Q: A tyrosine on the target, FlhA from Gammaproteobacteria, lies against the first helix of this 82-residue minibinder. What are we to expect of changes to the binder, starting from these sequences?

Target: MPVITLIPELEQILHQTMQASGGESAGIEPGLAERLQTSLSQATQEQELKGEPAVLLTSGVLRSTLAKFVKNTIPSLRVLSYQEIPDEKQIRIVQAVGN

Starting binder: SMSPRAKLYKLAIFAVKLEIKFVAGLIKKGYIKSAKKEIEEYSERYTSLLNRLKRKPTEESKELMEFLEKALKKLKEFKKEV

A: All structures and effects here are computed, not measured, and come from comparing predicted interfaces. Each trial alters the parent sequence, meaning the best binder so far.

Q: What comes of P4D with E38H?

A: The pair is predicted to be beneficial and is kept. Early in the binder's first helix, Pro4 only grazes target Ile91, whereas Asp4 rests against Ile91 and Arg92, whose positive charge may suit an acid. His38, in the second helix, brushes target Gly23. Binder Tyr42 also gains contact with target Val61, and binder Arg45 a hydrogen bond to target Gln83. Neither change can be credited alone.

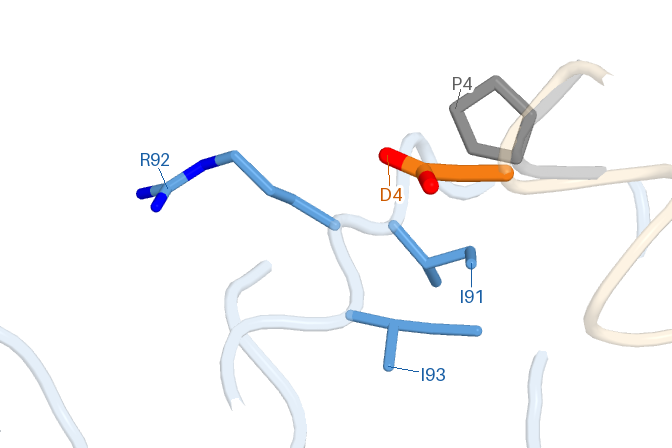
P4D is shown with target Ile91, Arg92 and Ile93; in close-ups the old side chain is gray, the new one orange and the target blue. Dashes in these pictures mark polar contacts in a single prediction; a bond that most other predictions lack is treated as absent in the text.

Q: And D4E, L11T and H38S together?

A: They are predicted to be deleterious, so the parent sequence stays. Glu4 keeps the charge but only skims target Ile91, Arg92 and Ile93. In the first helix, Leu11 lies against target Thr5 and Tyr82, while the smaller Thr11 reaches only Tyr82. Ser38 loses the light touch on target Gly23. Looser packing may explain the result.

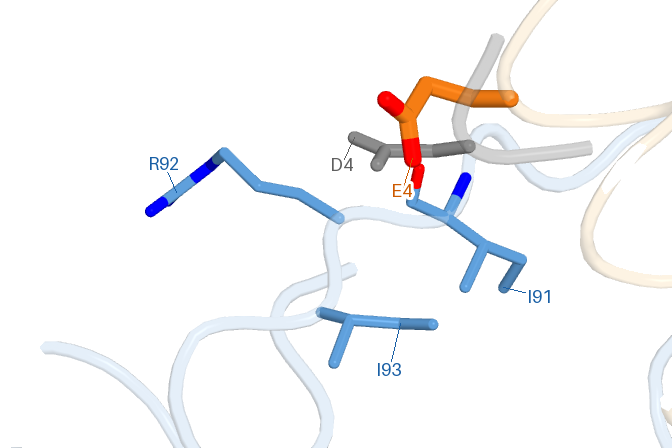
D4E appears beside target Ile91, Arg92 and Ile93.

Q: What does L18F do by itself?

A: It is predicted to be deleterious and is dropped. Leu18, in the binder's first helix, sits against Glu11, Gln12 and His15 of a target helix. Phe18 keeps these and adds target Pro8, so the contacts do not explain the setback. Perhaps a rigid ring fits this surface less comfortably than leucine.

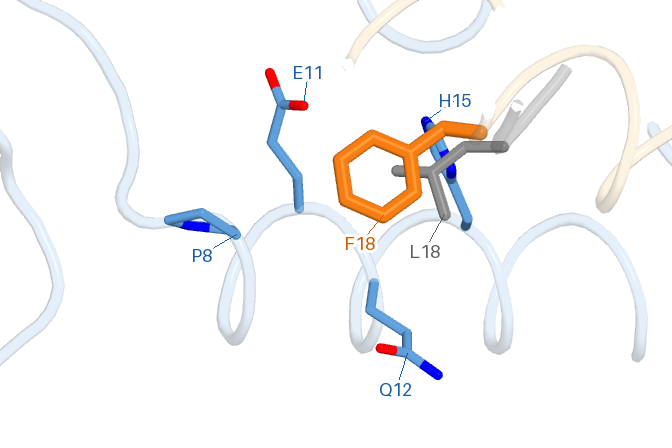
L18F is drawn with target Pro8, Glu11, Gln12 and His15.

Q: How do R45I and L49Q, in the second helix, fare?

A: The predicted effect is beneficial, and both enter the parent sequence. Ile45 still lies against target Gln83 but cannot make the hydrogen bond that Arg45 does. Gln49 grazes Gln83, where Leu49 also brushes target Asp87, and binder Arg52 loses its bond to the Gln83 backbone. The contacts offer no clear reason for the gain.

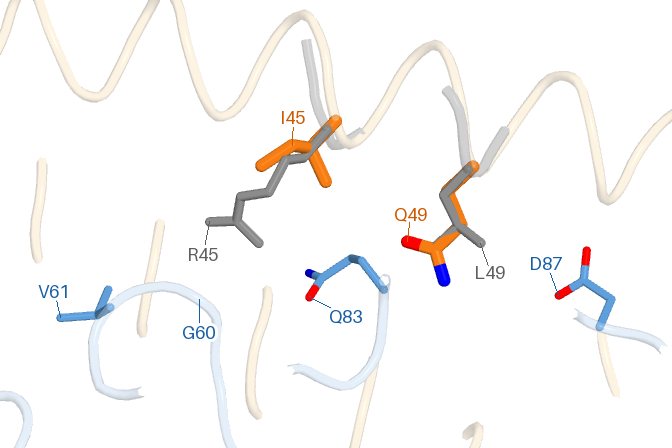
R45I and L49Q are shown with target Gly60, Val61, Gln83 and Asp87.

Q: What about L8E with S34D?

A: This pair is predicted to be strongly deleterious and is discarded. Leu8, in the first helix, nestles against target Tyr82 and Ile91; Glu8 keeps only Ile91. In the second helix, Asp34 loses the hydrogen bond from Ser34 to the backbone of target Gly22. A charge in a greasy patch is probably costly, as is trading a hydrogen-bond donor for a carboxylate, but the effects are not separated.

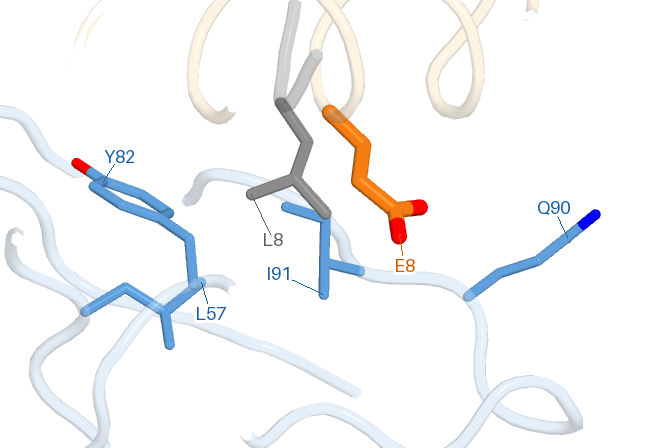
L8E is drawn among target Leu57, Tyr82, Gln90 and Ile91.

Q: What happens with R5Y and E19Y?

A: They are predicted to be neutral, leaving the parent sequence in place. Both lie in the first helix. Arg5 hydrogen bonds to the backbone of target Asp87 and Lys89, and Tyr5 retains only the Lys89 bond. Tyr19 stays against target Val61 but gives up Glu19's contact with Ser59 and its bond to the Gly60 backbone. Binder Tyr42 newly meets target Gly60, which may partly compensate.

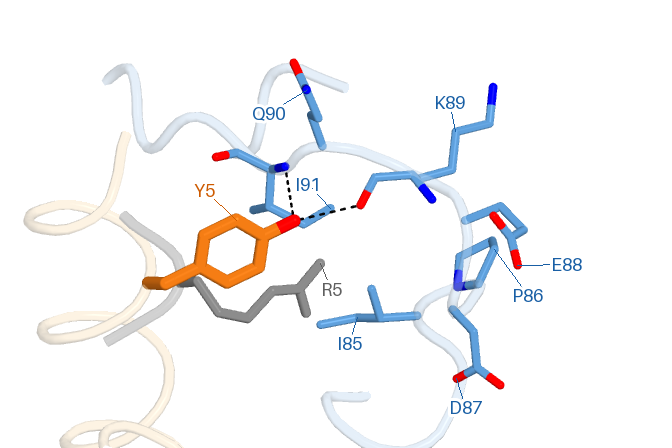
R5Y is shown beside the target stretch from Ile85 to Ile91.

Q: And Q49F alone?

A: The prediction is beneficial, and Phe49 is carried forward. Where Gln49 only brushes target Gln83, the ring settles against it. Binder Arg52 gains hydrogen bonds to the backbone of target Gln83 and Ile85, and binder Arg5 to that of target Pro86. Fuller packing may steady the binder along this loop.

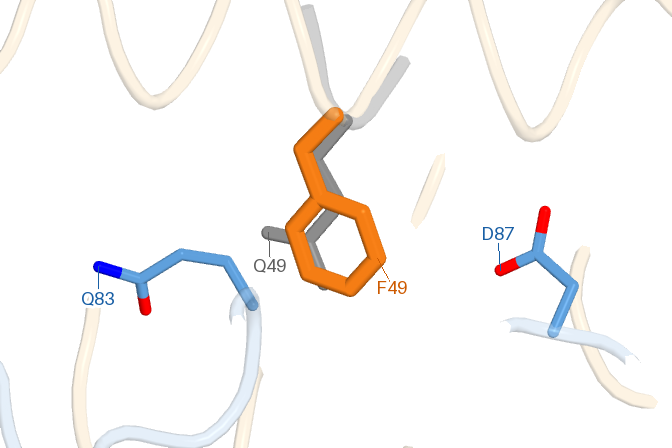
Q49F appears with target Gln83 and Asp87.

Q: What follows from F14Y and Y31L?

A: A deleterious effect is predicted, and neither is kept. Phe14, in the first helix, rests on target Pro8, whereas the more polar Tyr14 only skims Gln12. In the binder's loop, Tyr31 covers target Gly22, and Leu31 finds no lasting partner. Binder Ala15 also leaves target Ser59 and Tyr82. Flat rings suit proline and glycine surfaces, so either lost ring contact could matter.

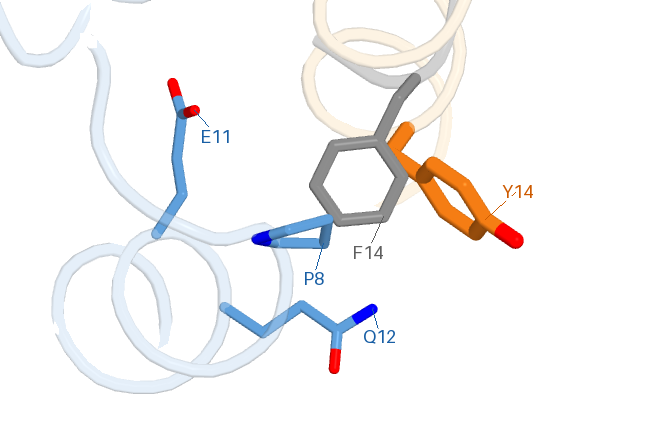
F14Y is drawn with target Pro8, Glu11 and Gln12.

Q: How about E40D, Y42L and Y46F, all in the second helix?

A: Together they are predicted to be strongly beneficial and join the parent sequence. Leu42 takes over Tyr42's contact with target Val61, while positions 40 and 46 make no stable target contact before or after. Binder Glu19 gains a hydrogen bond to the Val61 backbone, and binder Phe22 and Leu26 engage target Gln19. The second helix may be seating the first better, though no single change is isolated.

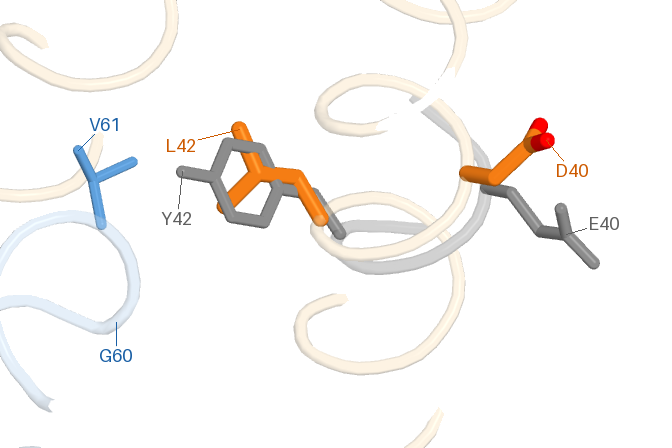
Y42L and E40D are shown with target Gly60 and Val61.

Q: What of L18F combined with L26F and L53V?

A: The set is predicted to be strongly deleterious and is not retained. Phe18 holds target Gln12 but loses Glu11 and His15. Further along the first helix, Phe26 keeps target Gln19 but loses Gly22 and Gly23. Val53, in the second helix, gives up a faint contact with target Asp87. The bulkier rings may disturb the fit along the target helix.

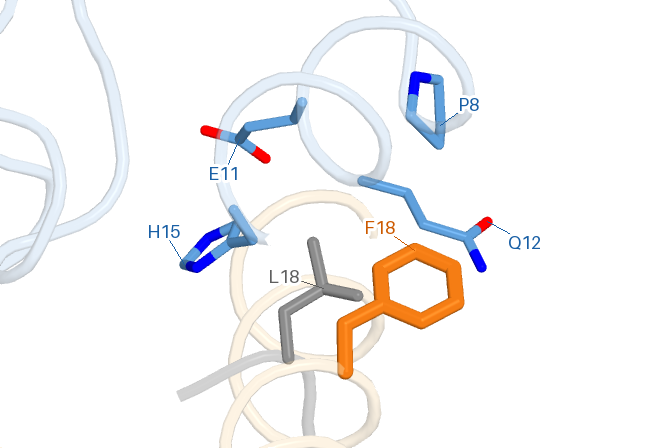
L18F appears against target Pro8, Glu11, Gln12 and His15.

Q: What do E19D and F49Q do?

A: These changes are predicted to be beneficial, and both are adopted. The shorter Asp19 keeps the hydrogen bonds to the backbone of target Gly60 and Val61 and adds one to Ser59; a carboxylate suits such donors at the start of a helix. Gln49 lies against target Gln83, as Phe49 does, but also bonds to it and to the Tyr82 backbone. Since phenylalanine beats glutamine here earlier, either the new surroundings favor glutamine or Asp19 carries the gain.

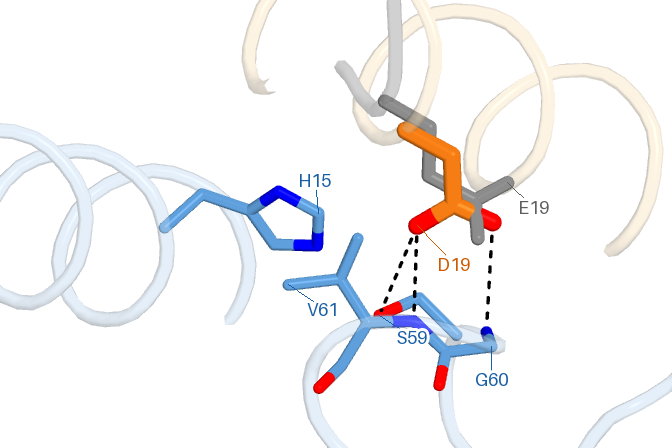
E19D is drawn with target His15, Ser59, Gly60 and Val61.

Q: And D19Y with F22H?

A: The predicted outcome is strongly deleterious, so the parent sequence stands. Tyr19 keeps the backbone bonds but loses the one to target Ser59. Phe22, in the first helix, touches target His15, Met18, Gln19, Gly23 and Val61, while the smaller, polar His22 retains only Gln19. Tyr19 is tolerated in an earlier trial, which casts suspicion on His22 without isolating it.

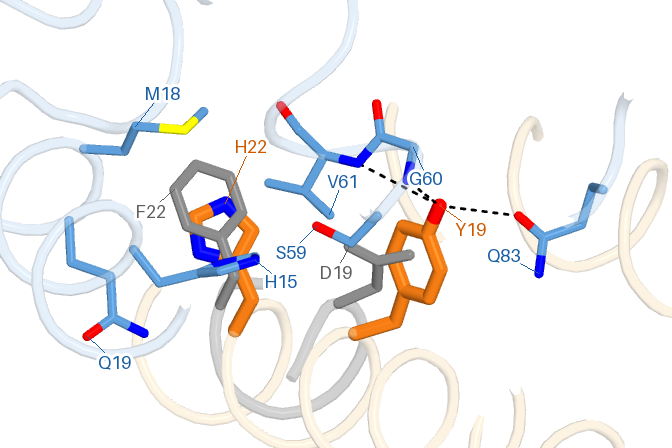
D19Y and F22H are shown with target His15, Met18, Gln19, Ser59, Gly60, Val61 and Gln83.

Q: What is the effect of G25S and F46W?

A: It is predicted to be neutral, and neither carries forward. Ser25, in the first helix, meets target Gln19 more fully than Gly25 does. Phe46 by now lies against target Gln83, and Trp46 does likewise. Small gains and losses elsewhere may cancel, and the added bulk seems merely tolerated.

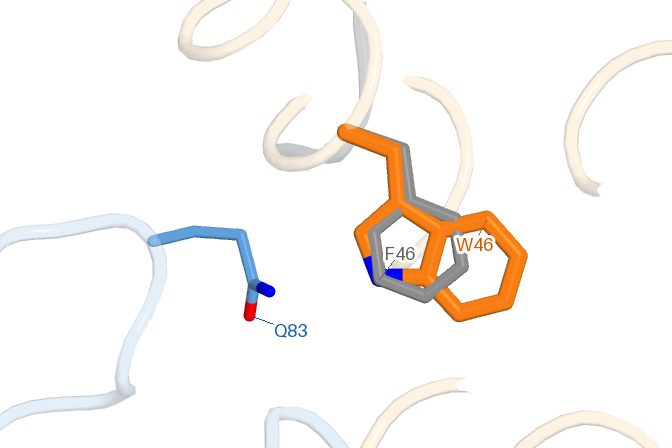
F46W appears beside target Gln83.

Q: How do L8I and Q49N compare?

A: Neutral is the prediction, with the parent sequence unchanged. Ile8 stays among target Leu57, Tyr82, Ile91 and Ile93, losing only Ile85, so this patch appears to accept a similar hydrophobic shape. The shorter Asn49 touches target Gln83 without Gln49's hydrogen bonds, suggesting those bonds are not essential.

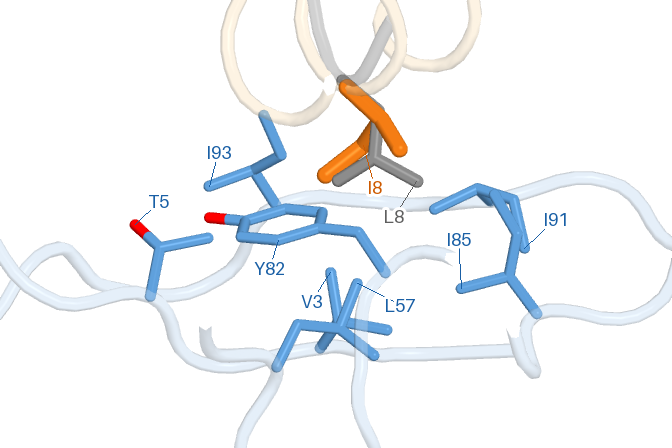
L8I is drawn among target Val3, Thr5, Leu57, Tyr82, Ile85, Ile91 and Ile93.

Q: What about L42I and I45M?

A: They are predicted to be neutral and are set aside. Ile42 keeps target Gly60 but loses Val61, while the longer Met45 adds Gly60 to its contact with target Gln83. Nonpolar packing seems to be redistributed with little net effect.

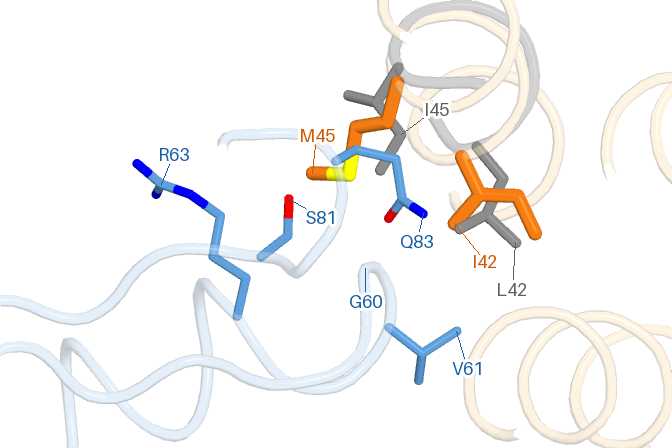
I45M and L42I are shown with target Gly60, Val61, Arg63, Ser81 and Gln83.

Q: And L18F with D19N?

A: This combination is predicted to be strongly deleterious and is rejected. Phe18 adds target Pro8 but loses a backbone hydrogen bond to target His15. Asn19 bonds to His15 instead of target Ser59, Gly60 and Val61. Replacing the carboxylate with an amide may undo that anchor, although L18F is unfavorable even alone.

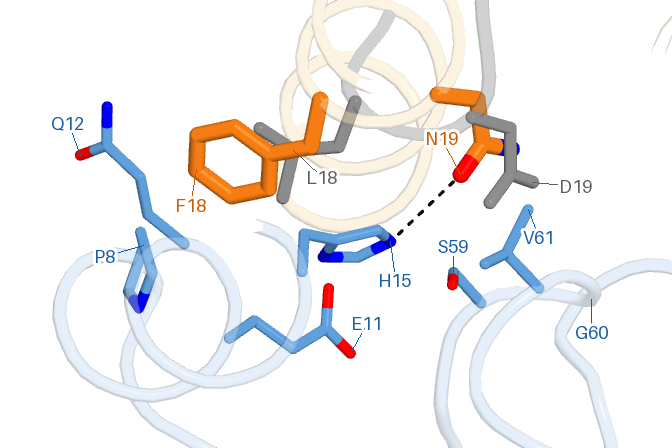
L18F and D19N appear with target Pro8, Glu11, Gln12, His15, Ser59, Gly60 and Val61.

Q: Which design comes out best overall?

A: The one formed by adding E19D and F49Q. It differs from the start by P4D, E19D, E38H, E40D, Y42L, R45I, Y46F and L49Q, and is predicted to be far better, with a confidently modelled interface.

Final binder: SMSDRAKLYKLAIFAVKLDIKFVAGLIKKGYIKSAKKHIDELSEIFTSQLNRLKRKPTEESKELMEFLEKALKKLKEFKKEV

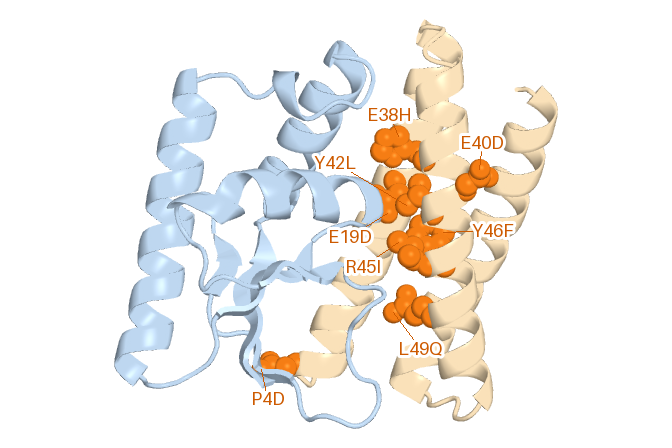
The final complex is shown with the target pale blue, the binder pale orange and side chains that differ from the start as orange spheres.

Q: What does this target want from a binder?

A: The predictions favor a largely hydrophobic first helix with well-placed polar anchors. Binder position 8 suits leucine or isoleucine against the target's Tyr82 and Ile91 patch, with Leu11 alongside. Binder Phe14, Leu18 and Phe22 follow the target helix from Pro8 to Gln19. Binder Asp19 bonds to target Ser59, Gly60 and Val61, and binder Asp4 sits by target Arg92.

Around that core, the favored design has Tyr31 and Ser34 at target Gly22, and Arg5 and Arg52 at the loop bearing target Asp87, with Arg52 forming a salt bridge. Binder positions 42, 45 and 46 accept several nonpolar side chains, and position 49 appears to suit whichever residue lies well against target Gln83.

The clearest thing to avoid is phenylalanine at binder position 18. Charge at 8, histidine at 22, asparagine at 19, shrinking Leu11 and altering the rings at 14 and 31 also look unfavorable in the predictions, though each is seen only alongside other changes.